# Designing an antibody Fv against ribosomal protein uL24

The target is large ribosomal subunit protein uL24 from Actinomycetes.

Target sequence: MGKLHVKKGDLVQVIAGKDKGAKGRVIAALPTEDRVIVAGVNMIKKHSKETNQGPRGAKEGGVTTLEAPIHVSNVKKLKDDEKPKDEDAK

Starting heavy (HC) and light (LC) chains, each numbered sequentially: VH: EVQLQQSGAELVKPGASVKLSCTASGFLIKGFIVHWVKQRPEQGLEWIGRIDPALRSIKYDPKFQGKATITADTSSNAAYLQLSSLTSEDTAVYFCARRLYDSSYWGQGTLVTVSS VL: DIVLTQSPASLAVSLGQRATISCRASESVYDDGDNYLHWYQQKPGQPPKLLIYRASNLASGIPTRFSGSGSRTDFTLTINPVEADDVATYYCQQSDESPWAFGGGTKLEIK

This is the structural model for those sequences.
């Protein structure tokens, strides 16, 4: 796969794996990896390192849920009736 | 289950502003476009505008430029419609909606009544 | 801006008969092989509900007695057979270009 068949802003449906059937918009493209990040798809928990914030001993860290990359072969592009044409030149 | 829950009815005075909320459950708004639609009593539907949180893009019907401000907060999973300089012409039910090509999800609507 | 003109403004149809609602666009809504013209149903006190997308495709969960046809500027919503539950106002809507537009609506009643 040389080029991605989907780009940021495209509506896609997952066609394989644990999220098969899920629909979402591409929020990032990773062409060198042949992967995309699709909103609401391939959700993983990421454990943030504890960050020391100040003298009061308050520490910040925890678990965030975010979309992990998914291979482009696992998605198909859908026609997007929601995306206004005049804003998507980029 | 996909749902859009809108804030409660508003009774406001002319010249004031109001901010309406639309909270998503069952999906993350960052992956979808949220639209706002106005319906005056016994009238048709008017598209106000929409926000695409993923592309950070907001679009308005020119009729609502300066009247409406659409925002979203992905951390609270909500979209907002602010209406400014209210007049009797702004008395209406305001809907938020998310459309996916073969389906649509609408909030229940928020009645805004502008009364002196 | 694209203007959508619906006709008739109201329609009375007997139970079990066919209802036909027309929508005409001031400019073509055809793009890249599809017509971006959609149909919604709205009952009093409720939000609109999508019936038909891209002129002729049945939306998720919608009975097959609803159908859509037409292309470019002329579109038709057909309800056959009409049932009591179909008393509502019907709107066409275009999404081909911003701003989106709704038709003025057609009220369907049972006579």
């Amino acid at each position: 796969m040389g080029k991605l068949h989907v780009k940021k802003g495209d509506l896609v449906q997952v066609i394989a794996g644990k999220d098969k059937g899920a629909k979402g918009r591409v929020i990032a493209a990773l062409p060198t990896e042949d992967r995309v990040i699709v909103a609401g798809v391939n959700m993983i928990k990421k454990h943030s390192k504890e960050t020391n914030q100040g003298p009061r001993g308050a520490k910040e860290g925890g678990v965030t849920t975010l979309e992990a990359p998914i291979h482009v072969s696992n998605v198909k592009k859908l026609k997007d009736d929601e995306k206004p044409k005049d804003e998507d030149a980029k | 289950e996909v749902q859009l829950q809108q804030s409660g009815a508003e009774l406001v005075k002319p010249g004031a502003s109001v901010k309406l909320s639309c909270t998503a459950s069952g999906f993350l708004i960052k992956g979808f476009i949220v639209h706002w639609v106005k319906q005056r009593p016994e009238q048709g539907l008017e598209w106000i505008g929409r926000i695409d949180p993923a592309l950070r893009s907001i679009k308005y019907d020119p009729k609502f430029q300066g009247k409406a401000t659409i925002t979203a907060d992905t951390s609270s999973n909500a979209a907002y419609l602010q209406l400014s300089s209210l007049t009797s012409e702004d008395t209406a039910v305001y809907f938020c909606a998310r459309r996916l090509y073969d389906s649509s999800y609408w909030g229940q609507g928020t009645l805004v009544t502008v009364s002196s | 801006d694209i203007v959508l003109t619906q006709s008739p403004a109201s329609l009375a149809v007997s139970l079990g008969q066919r209802a036909t609602i027309s929508c005409r666009a001031s400019e073509s809504v055809y793009d890249d092989g599809d017509n971006y013209l959609h149909w919604y149903q709205q009952k009093p006190g409720q939000p609109p509900k999508l019936l038909i997308y891209r002129a002729s495709n049945l939306a998720s969960g919608i009975p097959t007695r609803f159908s859509g046809s037409g292309s470019r500027t002329d579109f038709t919503l057909t309800i056959n057979p009409v049932e009591a539950d179909d008393v509502a106002t019907y709107y066409c809507q275009q999404s081909d270009e911003s701003p989106w537009a709704f038709g003025g609506g057609t009220k369907l009643e049972i006579k």

All structures and binding outcomes here are predictions, with no affinity measurements behind them.

## 1. HC F32Y

HC F32, in CDR-H1, only grazes target K23 and R25. What does adding a hydroxyl to its ring do?

Predicted affinity rises, and this candidate becomes the working design. Y32 rests against target A39, while HC D52 switches its salt bridge from target R25 to K83. The longer, more polar side chain probably seats the ring better beside the A39 loop.

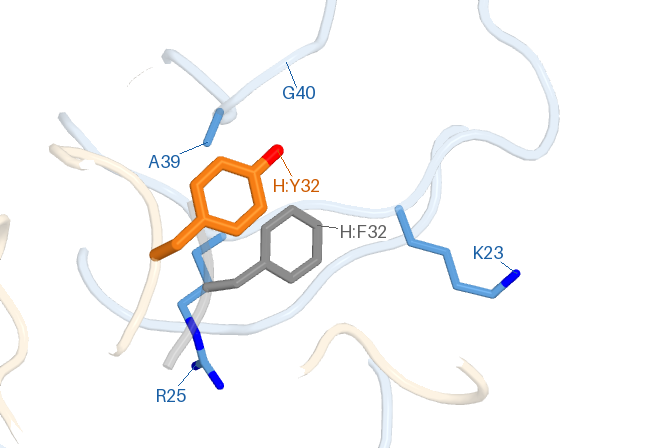
HC F32Y is shown near target K23, R25, A39 and G40, with the old side chain gray, the new one orange and target residues blue. Only one of the repeated predictions is pictured each time, with dashes for its possible hydrogen bonds; a bond that most other predictions lack is treated as absent in the text.

## 2. HC K59S/LC Y53N

HC K59, in CDR-H2, lies against target E87, and the framework residue LC Y53 brushes target D81. How do two smaller polar residues fare?

Computed binding goes down sharply. N53 hydrogen-bonds to D81, but S59 has no lasting contact, and HC R50 loses its salt bridge to E87. Weakening the positive patch around E87 may be the cost, though either mutation could be responsible.

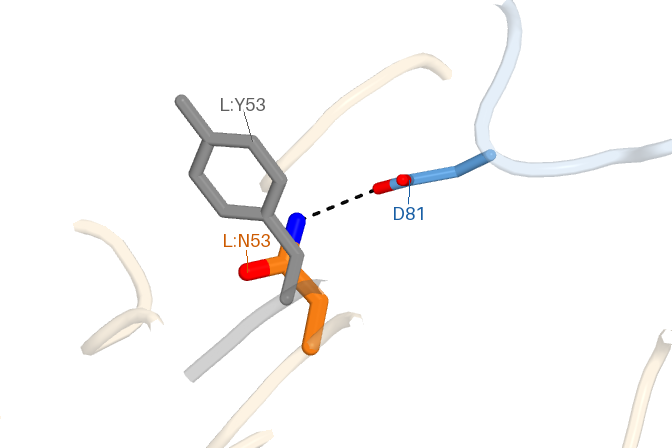
LC Y53N is shown with target D81.

## 3. HC R50Q

HC R50, in CDR-H2, forms a salt bridge with target E87. What happens with a neutral glutamine?

The candidate is a much poorer predicted binder. Q50 makes no steady contact with the target, and HC D52 loses its bridge to target K83. Arginine's reach and charge appear important beside this acidic residue.

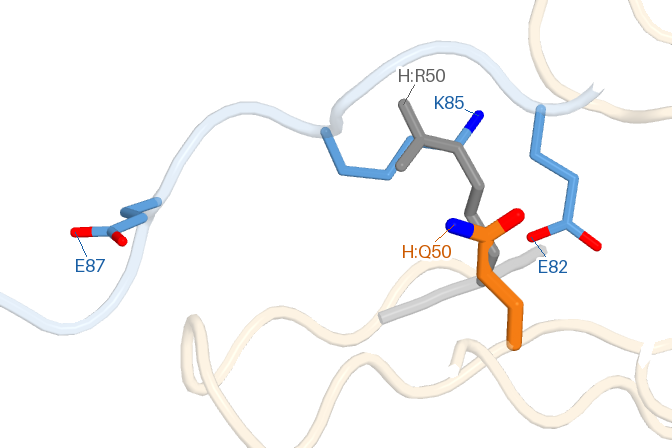
HC R50Q is shown with target E82, K85 and E87.

## 4. HC A54V/LC W100R

HC A54, in CDR-H2, touches target I27 and hydrogen-bonds through its backbone to target K8. LC W100, in CDR-L3, lies against target E82. What do valine and arginine bring?

The pair comes out ahead in the prediction, and both mutations join the working design. V54 keeps the backbone bond and nestles against K8, R25 and I27, while HC D52 returns to R25. R100 forms a salt bridge with E82 and bonds to the target's D81 backbone. Fuller packing and a polar partner for E82 are both plausible reasons, and their shares cannot be separated.

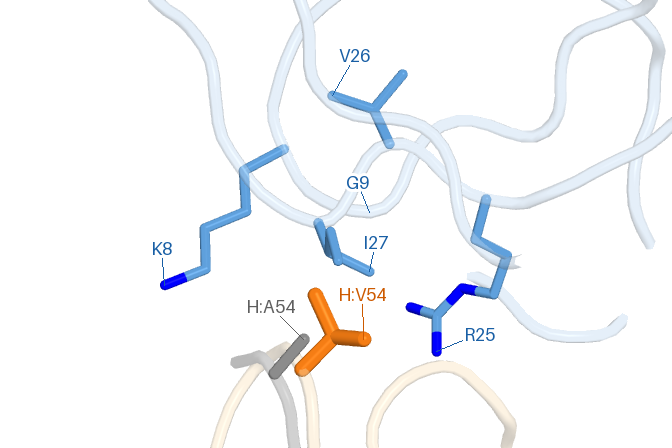
HC A54V is shown with target K8, G9, R25, V26 and I27.

## 5. HC R99V/LC D32E

HC R99, in CDR-H3, pairs with target D81 and leans on E82. LC D32, in CDR-L1, makes a backbone hydrogen bond to target K79. How does the interface respond to both changes?

Predicted affinity falls. E32 preserves the backbone bond, but V99 has no stable target contact. Losing a positive charge beside D81 is the likelier cause, even though new salt bridges form elsewhere.

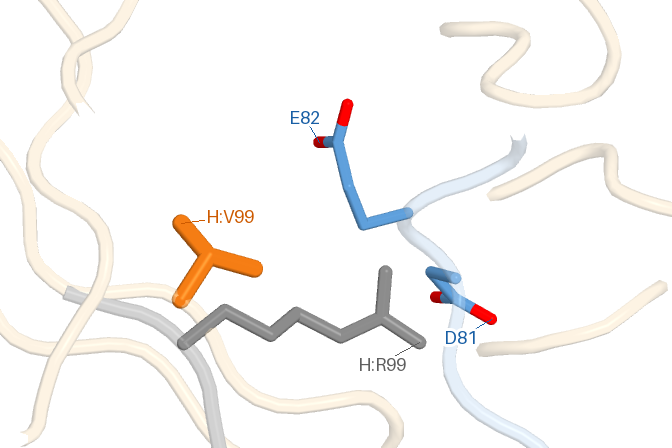
HC R99V is shown with target D81 and E82.

## 6. LC S95N

LC S95, in CDR-L3, hardly reaches target D81. Does a longer polar side chain matter?

Computed binding stays about level, so the working design keeps serine. N95 bonds to the D81 backbone, but other contacts disappear, including the salt bridge from LC D96 to target K85. The gain and losses may cancel.

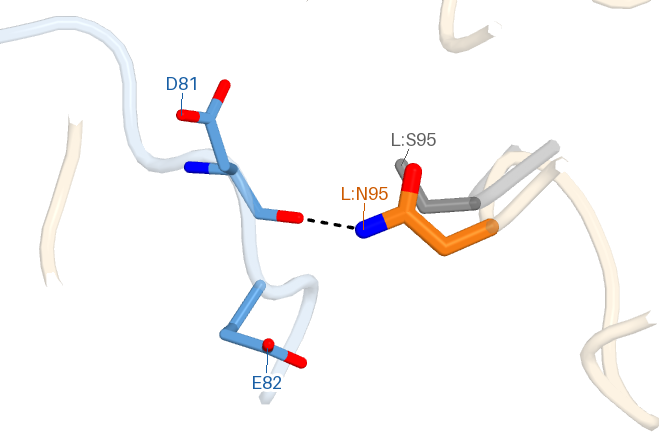
LC S95N is shown with target D81 and E82.

## 7. HC K59H/HC L100S

HC K59 sits against target E87, and HC L100, in CDR-H3, against target K23. What follows from histidine and serine here?

This candidate comes out behind in the prediction. H59 hydrogen-bonds to target D88, S100 merely skims D81, and HC Y32 leaves target A39. Either the lost charge near E87 or the lost leucine packing could explain it.

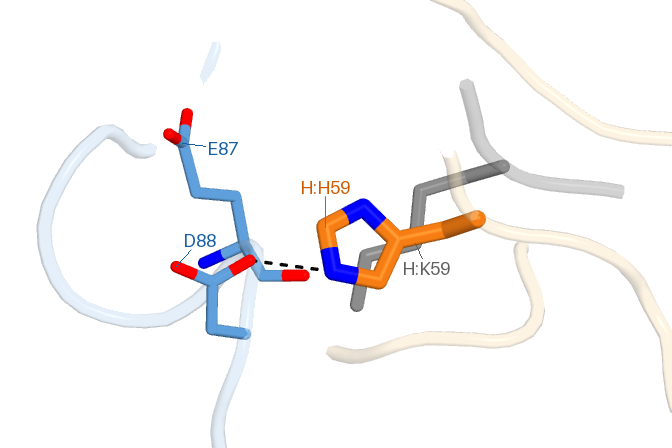
HC K59H is shown with target E87 and D88.

## 8. LC H38K/LC R54Y

LC H38, in CDR-L1, hydrogen-bonds to target D81 and rests against it. LC R54, in CDR-L2, only brushes target K79. What is the effect of moving a positive charge from position 54 to 38?

Computed binding goes down. Yet K38 forms salt bridges with target D81 and E82, and Y54 touches D81, so the contacts do not explain the result. Extra salt bridges in a model are no guarantee of a gain.

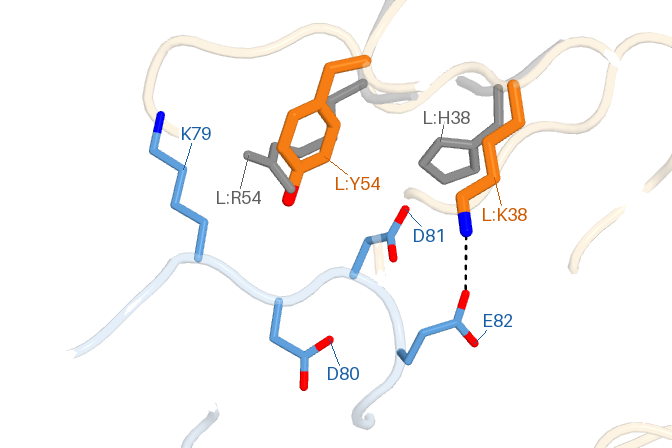
LC H38K and LC R54Y are shown with target K79, D80, D81 and E82.

## 9. HC Y101L

HC Y101, in CDR-H3, covers target L11, K23 and L78. How does leucine compare?

Predicted affinity is essentially unchanged, and tyrosine stays. L101 still meets L11 and K23, though not L78. This patch seems to need a nonpolar surface more than an aromatic ring.

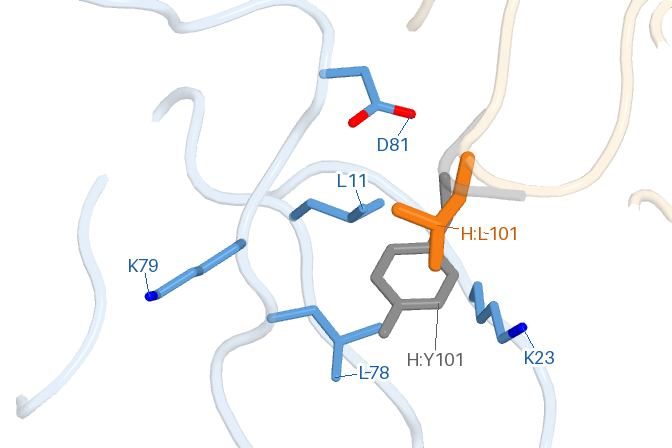
HC Y101L is shown with target L11, K23, L78, K79 and D81.

## 10. LC D31Y/LC D96E

LC D31, in CDR-L1, lies against target K85, and LC D96, in CDR-L3, forms a salt bridge with it. What do larger side chains do?

The candidate ties with the working design in the prediction and is set aside. Y31 still contacts K85, while E96 only grazes target P84 and K85. The bridge may contribute little, unless tyrosine makes up for its loss.

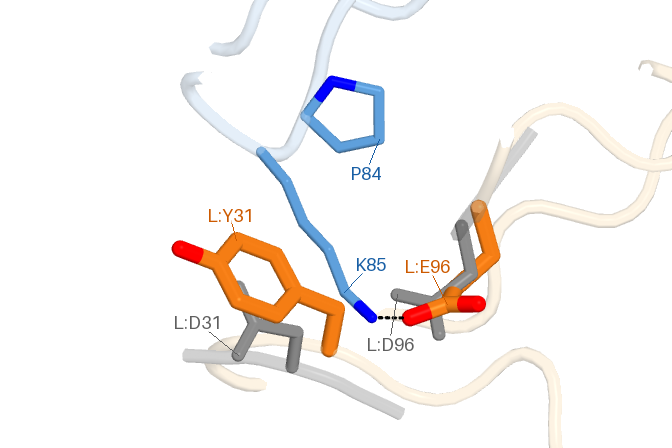
LC D31Y and LC D96E are shown with target P84 and K85.

## 11. HC L100W

HC L100 rests on target K23. What does tryptophan's large ring system change?

The result is a poorer predicted binder. W100 reaches both target L11 and K23, but HC Y32 loses target A39, as it does in candidate 7, which has serine here. A side chain of leucine's size may best preserve the neighboring packing.

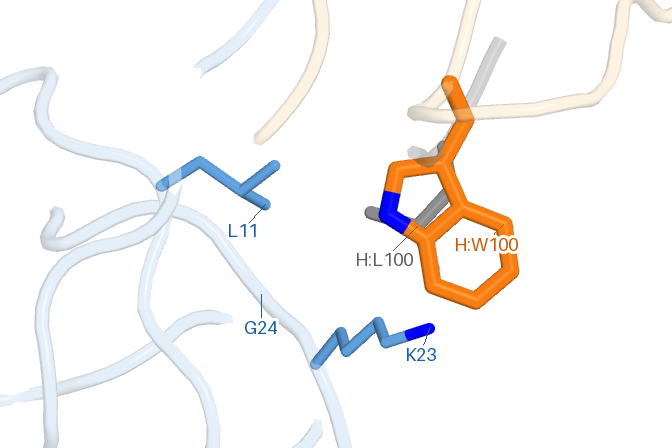
HC L100W is shown with target L11, K23 and G24.

## 12. LC D31E/LC R100Y

LC D31 touches target K85, while LC R100 pairs with target E82 and bonds to the D81 backbone. How do glutamate and tyrosine perform?

Computed binding holds steady, and neither mutation is kept. E31 shifts to target K83. Y100 hydrogen-bonds to E82 and lies against it, while HC R50 and HC K59 pick up salt bridges to E82. A neutral hydrogen-bond donor may therefore suffice when nearby residues supply the charge.

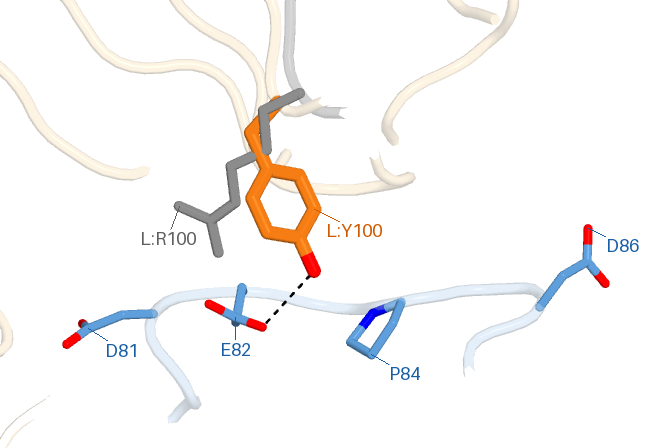
LC R100Y is shown with target D81, E82, P84 and D86.

## 13. LC D32E/LC Y36R

In CDR-L1, LC D32 bonds through its backbone to target K79, and LC Y36 leans on target D81. What comes of a longer acid and an arginine?

Predicted affinity barely moves, so the working design stands. E32 only skims K79, and R36 bonds to the target's K83 backbone instead of pairing with D81. The apparent tolerance of D32E adds to the suspicion that HC R99V causes the loss in candidate 5.

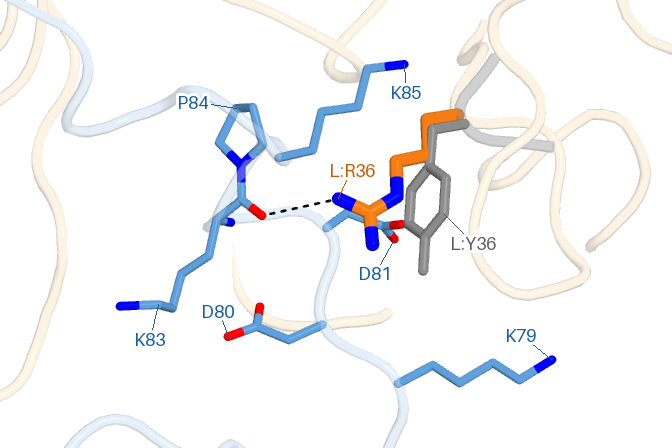
LC Y36R is shown with target K79, D80, D81, K83, P84 and K85.

## 14. LC Y36P

The ring of LC Y36 lies against target D81. What does a compact, rigid proline do there?

The prediction puts the candidate level with the working design, which keeps tyrosine. P36 hardly touches D81, while LC Y30 gains a backbone hydrogen bond to target K85. The ring's contact seems dispensable or easily offset.

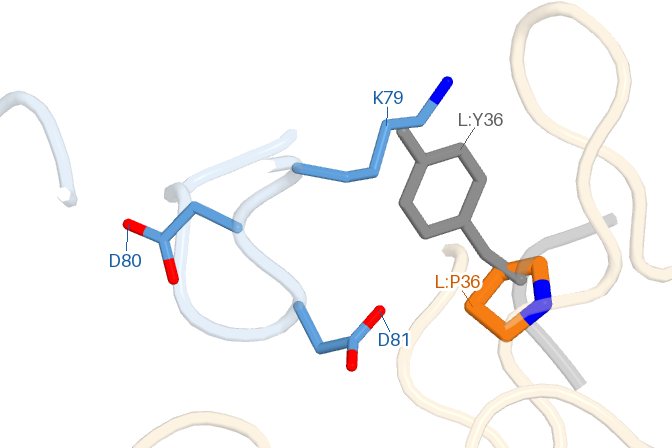
LC Y36P is shown with target K79, D80 and D81.

## 15. LC Y36R

Starting again from LC Y36 against target D81, how does arginine behave on its own?

Computed binding is about the same, and the mutation is left out. R36 again bonds to the target's K83 backbone, and LC S98 gains a hydrogen bond to target E87. With tyrosine, proline and arginine performing alike, this position looks permissive.

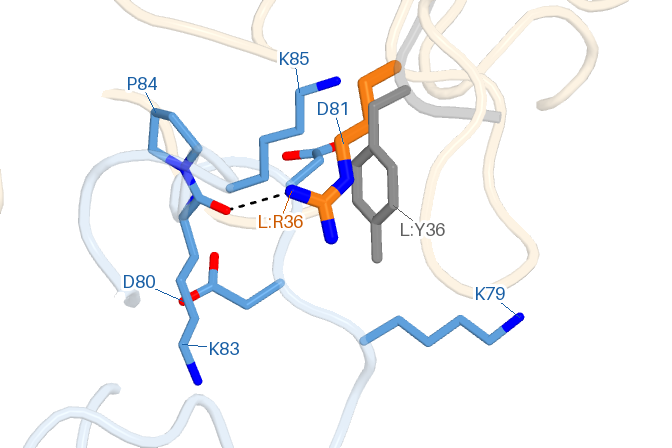
LC Y36R is shown with target K79, D80, D81, K83, P84 and K85.

## 16. LC D34L

LC D34, in CDR-L1, rests against target K79 and forms a salt bridge with it. What happens when leucine takes its place?

The candidate is a comparable predicted binder, so aspartate remains. L34 loses the bridge but still lies along K79. Contact with the lysine's hydrocarbon stem may be worth about as much as pairing with its charge.

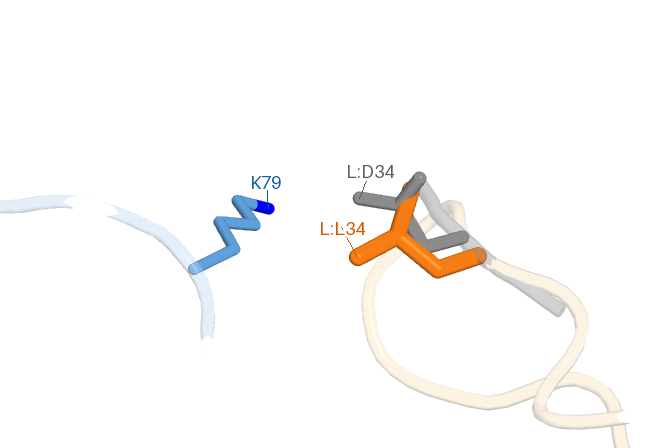
LC D34L is shown with target K79.

## What uL24 wants from a binder

The best design is candidate 4, carrying HC F32Y/HC A54V/LC W100R. Its predicted affinity is far above that of the start, with moderate confidence in the modelled interface.

Final sequences: VH: EVQLQQSGAELVKPGASVKLSCTASGFLIKGYIVHWVKQRPEQGLEWIGRIDPVLRSIKYDPKFQGKATITADTSSNAAYLQLSSLTSEDTAVYFCARRLYDSSYWGQGTLVTVSS VL: DIVLTQSPASLAVSLGQRATISCRASESVYDDGDNYLHWYQQKPGQPPKLLIYRASNLASGIPTRFSGSGSRTDFTLTINPVEADDVATYYCQQSDESPRAFGGGTKLEIK

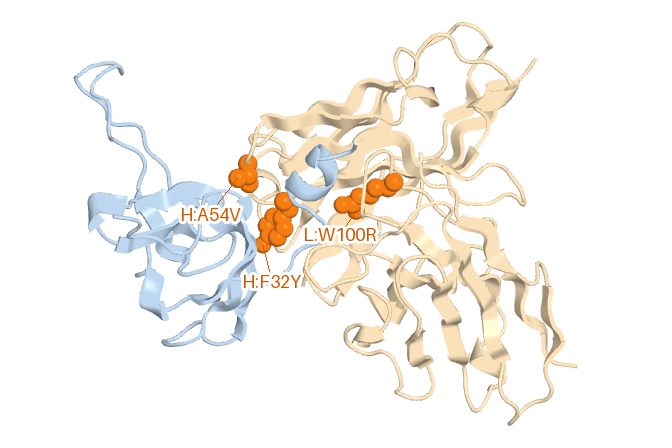
The whole final complex is shown with the target pale blue, the binder pale orange and the side chains that differ from the start as orange spheres.

The predictions favor positive and hydrogen-bonding side chains around the target's acidic D81, E82 and E87. The clearest case is arginine at HC 50, facing E87. HC R99, HC K59 and LC H38 also look worth keeping, although each is changed only alongside another mutation. At LC 100, arginine or tyrosine can engage E82.

Around the target's strands, the predictions favor well-fitted packing: tyrosine at HC 32 against A39, probably valine at HC 54 against K8, R25 and I27, leucine at HC 100 against K23, and tyrosine or leucine at HC 101 over L11. LC 31, 32, 34, 36, 95 and 96 accept the replacements tried with little predicted change.

The changes to avoid, going by the predictions, are stripping positive charge from beside D81 or E87, enlarging HC 100 to tryptophan and possibly shrinking it to serine, and combining LC H38K with LC R54Y.